Nanobody designs against a putative 6-carboxy-5,6,7,8-tetrahydropterin synthase

The starting design was a 126-residue nanobody (VHH), modelled against a helix and the neighboring loop and strand residues of the putative 6-carboxy-5,6,7,8-tetrahydropterin synthase from Archaeoglobus fulgidus. All structures and binding effects described here were computed, and none was measured.

Target sequence: MEEEMIIGISTSFSAAHSIPGHKKCGKVHGHNFKVEVEISGKVKENGMVMDFFDLKRIVNEVVAKFDHTLLNEQIEIPTSENICLRIFSELAEKGLNVRRVRVAENEDKWAEIRR

Starting design: EVQLVESGGGLVQPGGSLRLSCAASGFSFLLYFMSWVRQAPGKGLEWIGRINLLGRTYYNPSLKSLVTISRDNSKNTLYLQMNSLRAEDTATYYCARVEFTGLYGSDNPLDYIDYWGQGTTVTVSS

Predicted starting complex, target first:
Amino acid sequence: MEEEMIIGISTSFSAAHSIPGHKKCGKVHGHNFKVEVEISGKVKENGMVMDFFDLKRIVNEVVAKFDHTLLNEQIEIPTSENICLRIFSELAEKGLNVRRVRVAENEDKWAEIRR
Amino acid sequence: EVQLVESGGGLVQPGGSLRLSCAASGFSFLLYFMSWVRQAPGKGLEWIGRINLLGRTYYNPSLKSLVTISRDNSKNTLYLQMNSLRAEDTATYYCARVEFTGLYGSDNPLDYIDYWGQGTTVTVSS
């Protein structure tokens, strides 16, 4: 199938957030969020779905909006799940056939969307 | 297995309002952009607008003042609110699912649609 090859990159951003009403996460605190992105596409005559430099540039444009910010100013309830949904939506707006986004607030806590 | 079923069409008087619904099933509705398209009798398809996963909308500039697209992801339902309807708004209105195709570079928003509903007919007449 034309969209059977998956390629991916990872990146990160640092941001603060609070989860309104939550006992432990209700106060503002920060994380270095790790972001993994996979897209699908046809392998073209040059042997690529997409140049990895271009993919990383597009992904970094999206995550840069969050870097060094308070996420609550951009996302009403900035859980890892909602951050993940926001990144997924913005990458899709850039025209990528996004198959997976994973947002990890640390090594052992993450949210993930697969399509 | 993908199904898009429009409802809410019918006869309405000029100046009236109407809300169309589209029930989606057979796919992860939350993860797709959605669109509305209409076709007046004897005319071509006219793109109305698109809504992203989080509710941000983009409209055909000629229709922007007449329509509002919204979605309820908990109910897998897409909506089209139409106000101040006129005879020229008589058309079949289609719910449509958007494929992510910006990498292919088409300027025609209809080229990004991979599934269509059957349509619901709106007639604006005295």

Residues are numbered sequentially along each chain, without an antibody scheme. In the binder's CDR1, L31 lay against target I113 and R115, Y32 against R115, and F33 against A92 and E93. CDR2 followed the target helix, with L53 on target F88 and S89, and L54 on L85, R86 and S89. Target E93 formed a salt bridge with binder R50 and hydrogen bonds with binder N52 and Y58. In CDR3, F100 rested on target A92 and L103 on target L96. Each new design was built from, and compared with, the best so far, called the working design.

Design 1. R56->T in CDR2 and S106->P in CDR3 together scored below the starting design. Neither position held a steady target contact before or after. Elsewhere, binder Y32 gained a hydrogen bond to target R115 and binder E99 reached target N97 and R99, while L103 left target L96. These shifts did not clearly explain the decline, and the pair was dropped.

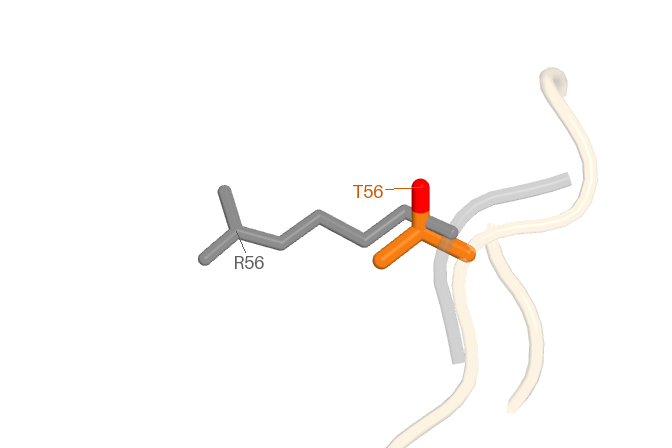
R56->T in close-up, with the old side chain gray and the new one orange; target residues, blue in other close-ups, are too distant to be drawn. Throughout, dashed lines are the polar contacts of just the one model drawn; a bond that most other predictions lack is treated as absent in the text.

Design 2. With G102->N and S106->P, both in CDR3, the nanobody was predicted to bind better. G102 had only grazed target G95. N102 lay against target N97, hydrogen-bonded to the backbone of S40 and N97, and made a main-chain hydrogen bond with G95. Binder E99 gained a salt bridge to target R99, and L103 lost target L96. An amide suits exposed backbone groups, and P106 had no steady contact, so N102 seemed the likelier cause, though it was not tested alone. Both mutations entered the working design.

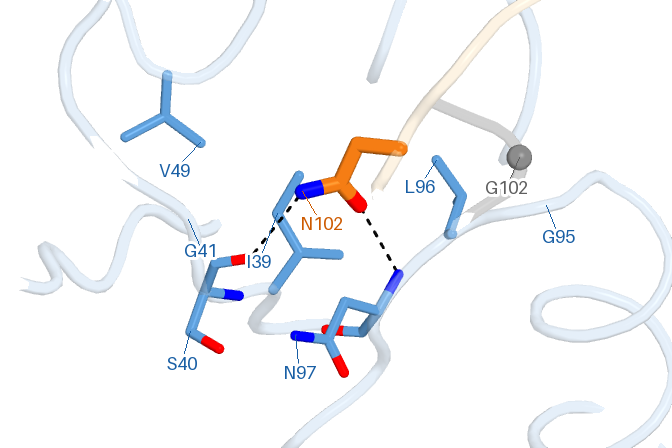
G102->N near target S40, G95 and N97, with the old binder laid onto the new pose.

Design 3. F33->R in CDR1 was strongly disfavored by the calculation. The phenylalanine had covered S89, A92 and E93 on the target helix, and with arginine the binder could not be placed reliably. A flexible, charged side chain was probably a poor cover for this patch, despite the nearby acid. F33 stayed.

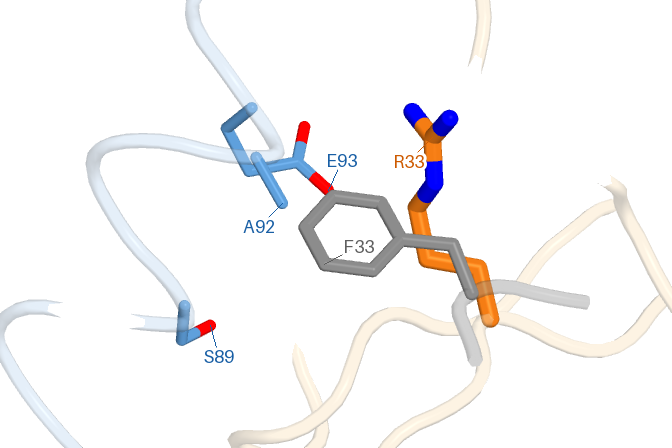
F33->R with target S89, A92 and E93.

Design 4. The CDR3 pair E99->F and N102->T scored far below the working design. Binder E99 had hydrogen-bonded to target N97 and formed salt bridges with target R99 and R115, while N102 had held the target backbone. The mutant gave no dependable binding geometry. Disruption of this polar network was a plausible cause, but the two mutations could not be judged separately. Neither was kept.

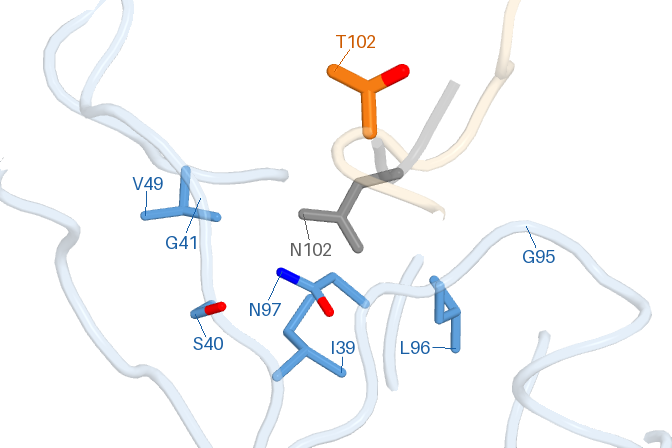
N102->T with target S40, G95, N97 and their neighbors.

Design 5. With F100->L in CDR3, the modelled interface deteriorated sharply. The ring had rested on target A92 and G95, whereas leucine met A92, L96, N97 and R115. The hydrogen bond from binder N52 to target E93 disappeared, as did the salt bridge from binder E99 to target R99. This suggested that the branched side chain seated the loop differently, at a cost to other contacts. F100 was retained.

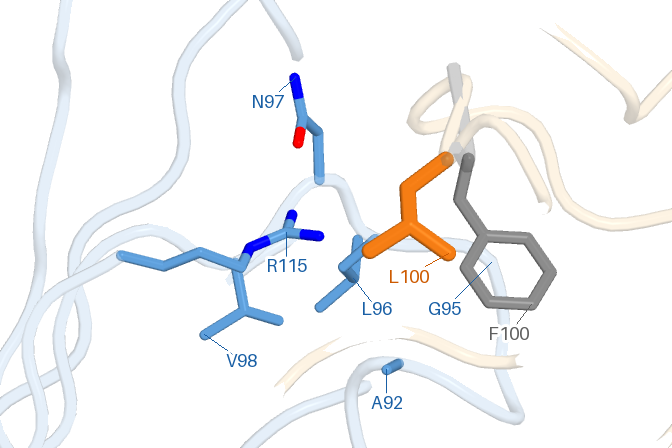
F100->L among target A92, G95, L96, N97 and R115.

Design 6. F33->L in CDR1 with L103->T in CDR3 scored about level with the working design. L33 only brushed target A92, giving up the broader coverage of the ring, and position 103 remained marginal near target G95. Binder L31 gained contact with target F88, and R56 formed a salt bridge with target E93, which may have offset the lost packing. The working design was unchanged.

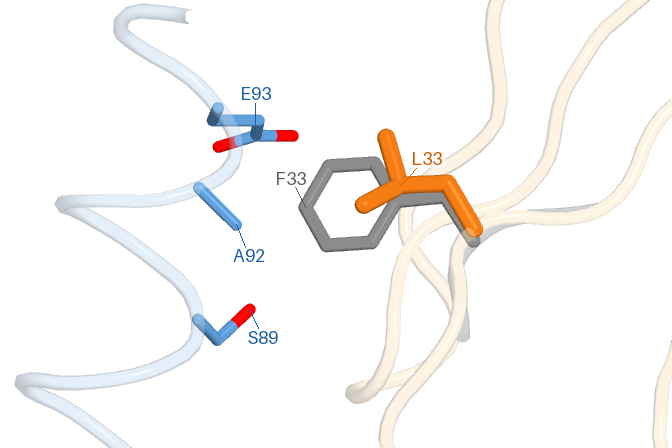
F33->L beside target S89, A92 and E93.

Design 7. The CDR2 mutant R50->N was predicted to bind worse. In the working design R50 had only skimmed target E93, and N50 had no lasting contact at all. Binder N52 also lost its hydrogen bond to E93, and L54 left target R86, although R56 gained a salt bridge to E93. The long, positive side chain may have helped organize the surroundings of that acid, and it was kept.

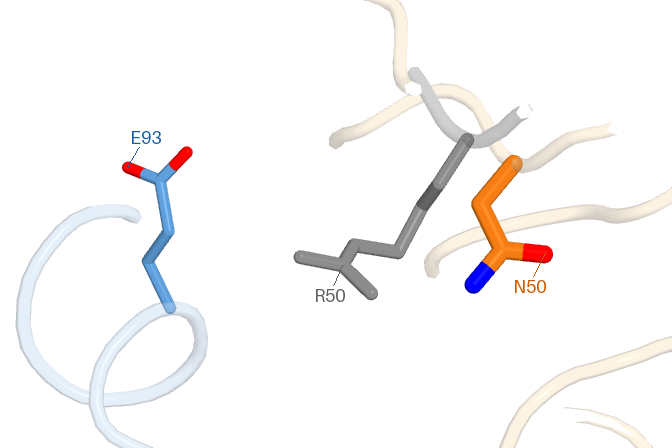
R50->N with target E93.

Design 8. The calculation disfavored L54->D in CDR2. Aspartate kept the leucine's contacts with target L85, R86 and S89, adding a salt bridge to R86 and a hydrogen bond to S89. However, binder L31, Y32 and Y58 lost their packing against target I113, R115 and E93, respectively. The new polar bonds probably did not repay those losses and the cost of partly burying a charge. L54 remained.

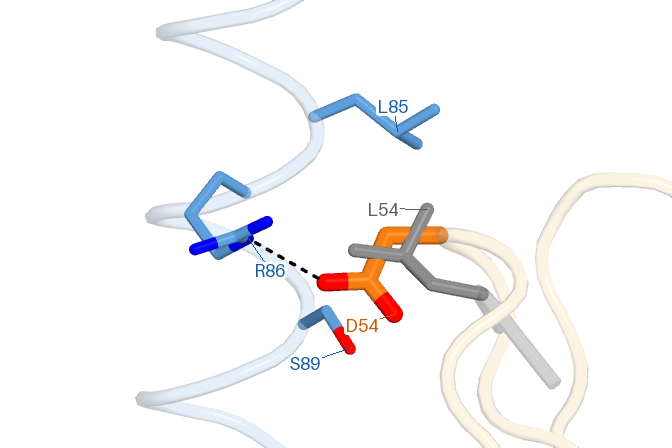
L54->D beside target L85, R86 and S89.

Design 9. Y104->A in CDR3 left predicted binding essentially unchanged. The tyrosine had leaned on target I58, while alanine made no steady contact. Elsewhere, binder L31 and N102 gained packing on target F88 and L96, and the salt bridge to target R99 was lost. The contact with I58 appeared dispensable, but the mutation was not adopted.

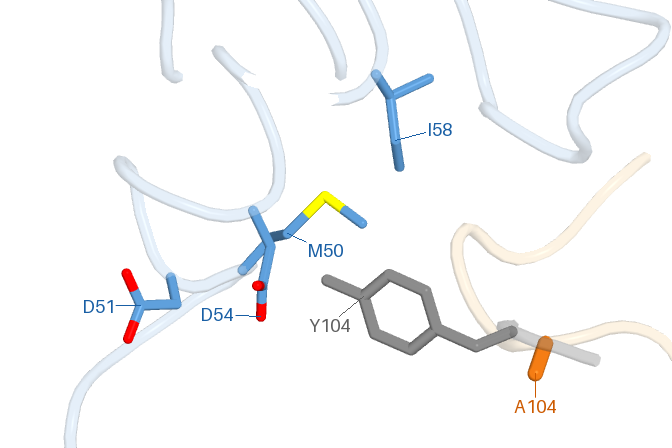
Y104->A with target M50, D51, D54 and I58.

Design 10. N52->D in CDR2 scored far below the working design. Asparagine had hydrogen-bonded to target S89 and E93, and the aspartate version found no trustworthy placement. The swap preserved size but replaced a hydrogen-bond donor with a negative charge beside E93, making repulsion a likely explanation. N52 stayed.

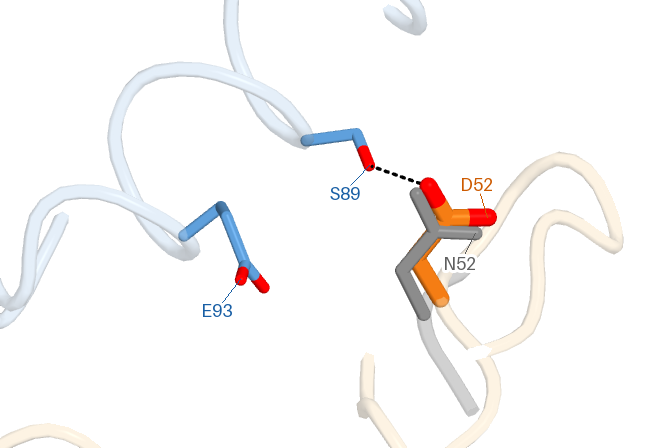
N52->D with target S89 and E93.

Design 11. After Y104->F in CDR3, the modelled interface deteriorated. Where tyrosine had packed against target I58, phenylalanine only glanced off M50, I58, K94 and G95. Target G95 lost both its packing with binder F100 and its main-chain hydrogen bond with N102. The more hydrophobic ring may have disturbed the loop in a way that alanine had not. It was set aside.

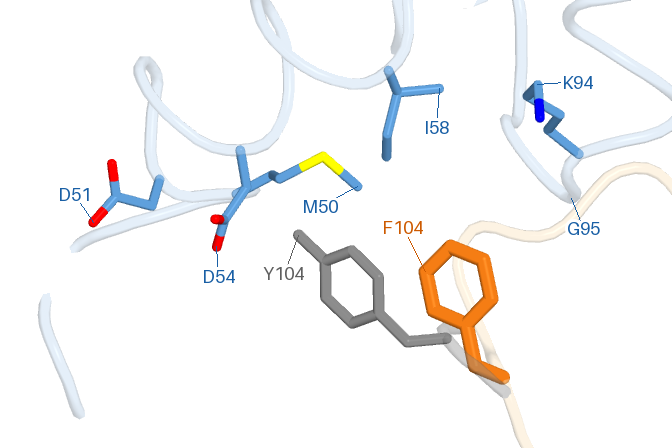
Y104->F near target M50, I58, K94 and G95.

Design 12. With F100->P in CDR3, the nanobody was predicted to bind far worse. Proline met target N97 and R115 instead of A92 and G95. Binder T101 gained a main-chain hydrogen bond with target N97, while N102 lost its bond to that backbone and E99 lost its bridge to target R99. Removing the aromatic ring and constraining the backbone probably shifted the loop. The mutation was discarded.

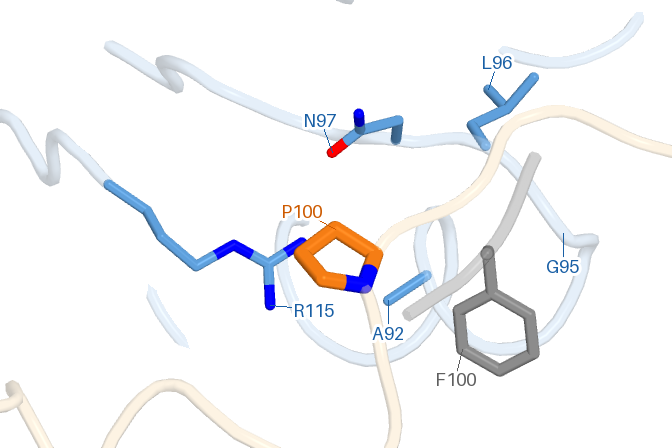
F100->P among target A92, G95, N97 and R115.

Design 13. L31->S in CDR1 combined with N52->H in CDR2 was heavily disfavored by the calculation. L31 had lain against target I113 and R115, and N52 had bonded to target S89 and E93. No reliable complex emerged for the mutant. Lost hydrophobic surface, a bulkier residue against the helix, or both could have been responsible. Neither mutation was carried forward.

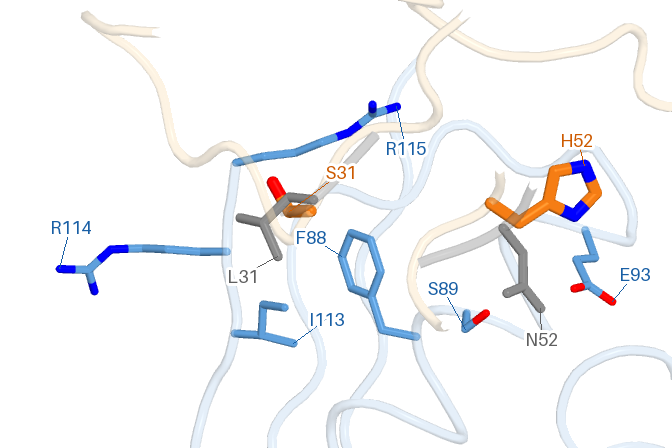
L31->S and N52->H with target F88, S89, E93, I113 and R115.

Design 14. Y32->Q in CDR1 scored below the working design. Tyrosine had packed against target R115, which glutamine scarcely reached, and binder Y58 also lost its packing on target E93. A flat aromatic face likely offered the arginine a better surface than a flexible amide did. Y32 was retained.

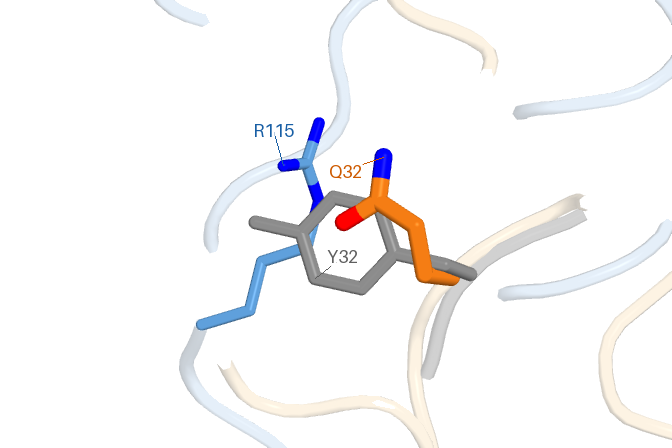
Y32->Q beside target R115.

Design 15. With Y104->D in CDR3, the modelled interface improved. The residue gave up target I58 for a faint contact with K44, in a target loop, and no other contacts changed. Attraction to the lysine, or a preference for solvent at this position, would fit the neutral alanine and the disfavored phenylalanine. No salt bridge was seen, however, so the contacts left the gain largely unexplained. D104 joined the working design.

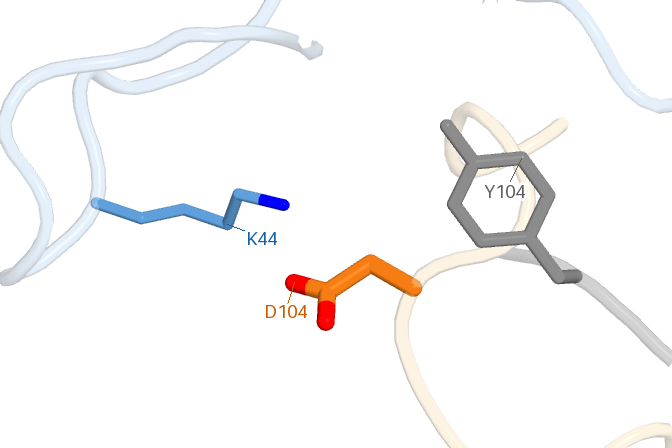
Y104->D near target K44, with the old binder laid onto the new pose.

Design 16. L53->I in CDR2 scored slightly above the working design. Both isomers lay against target F88 and S89, but with isoleucine, binder R50 regained its salt bridge to target E93. Branching closer to the backbone may have subtly adjusted how CDR2 sat on the helix. I53 was carried forward.

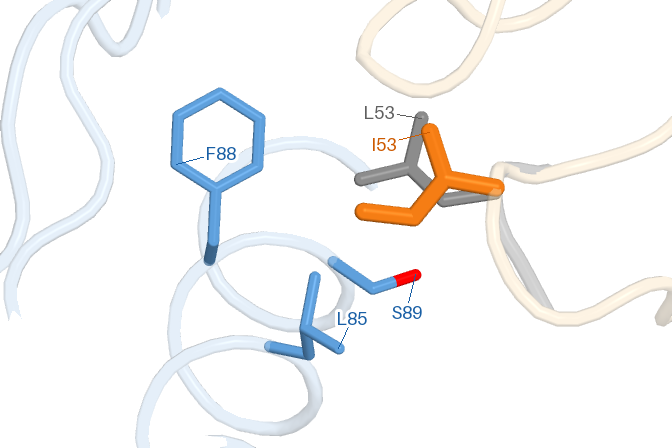
L53->I beside target L85, F88 and S89.

Design 17. The calculation strongly disfavored F100->Y in CDR3. Like leucine earlier, tyrosine kept target A92 but traded G95 for L96, N97 and R115. Binder E99 lost its bonds to target N97 and R115, and F33 left target S89, while L103 gained packing on target M50, I58 and L96. The added hydroxyl apparently could not be accommodated in the original arrangement. F100 stayed.

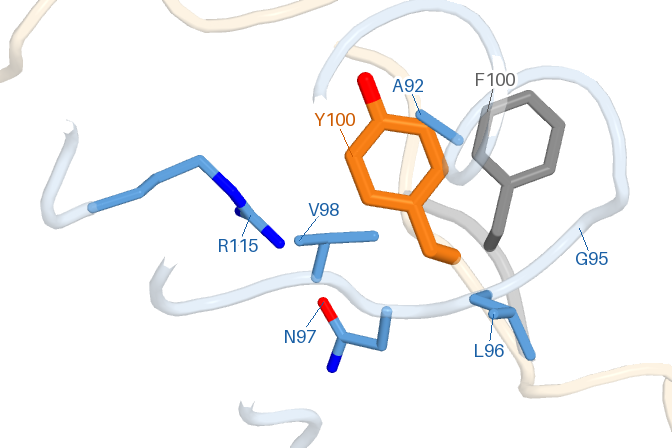
F100->Y among target A92, G95, L96, N97 and R115.

Design 18. F33->L in CDR1 with F100->P in CDR3 was predicted to bind much worse. Of the helix residues that F33 had covered, L33 kept only target E93, and P100 met target G95 and L96 but not A92. Binder N52 lost its hydrogen bonds to target S89 and E93. Designs 6 and 12 pointed to proline as the main cause, although they came from an earlier working design. Both mutations were dropped.

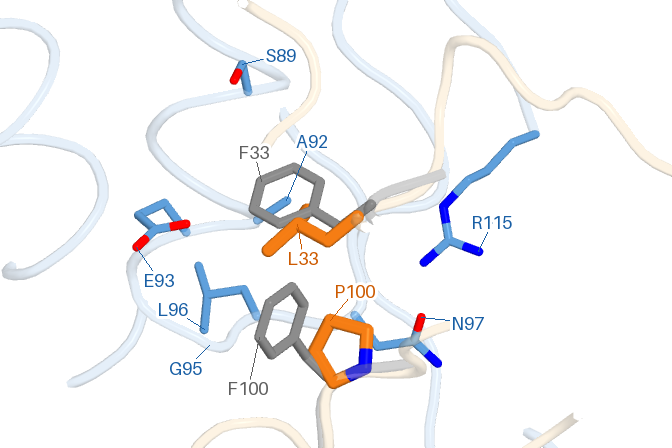
F100->P and F33->L with target S89, A92, E93, G95 and L96.

The best overall was design 16, carrying L53->I, G102->N, Y104->D and S106->P. It scored far above the starting design, and its interface was predicted with confidence.

Final design: EVQLVESGGGLVQPGGSLRLSCAASGFSFLLYFMSWVRQAPGKGLEWIGRINILGRTYYNPSLKSLVTISRDNSKNTLYLQMNSLRAEDTATYYCARVEFTNLDGPDNPLDYIDYWGQGTTVTVSS

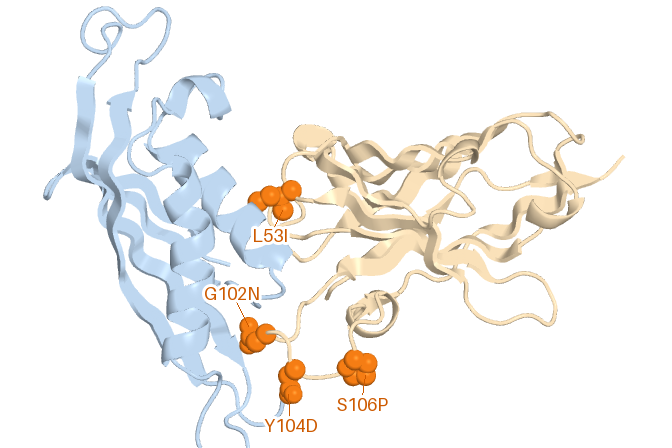
The whole final complex, with the target pale blue, the binder pale orange and the side chains that differ from the start as orange spheres.

Along the target helix, the predictions favored hydrophobic packing next to well-matched polar groups. Aliphatic side chains at binder positions 53 and 54 covered target R86, F88 and S89, and a nonpolar residue at 33 lay by A92. Target E93 was best served by a neutral amide at binder 52 and a positive charge at 50, with Y58 adding a hydrogen bond. At the target's C-terminus, the favored arrangement placed binder L31 against I113 and R115, and an aromatic residue at 32 against R115.

In CDR3, the predictions favored phenylalanine at 100, over target A92 and G95, above every replacement tried. They also favored an acid at binder 99 facing target R99 and R115, and asparagine at 102 bonding to the target backbone, though these positions were changed only in paired mutations. At the peripheral position 104, aspartate did best. The changes to avoid, by these calculations, were acids at binder 52 or 54, arginine at 33, loss of R50 or Y32, phenylalanine at 104, and substitutions at 100, even when they brought new contacts of their own.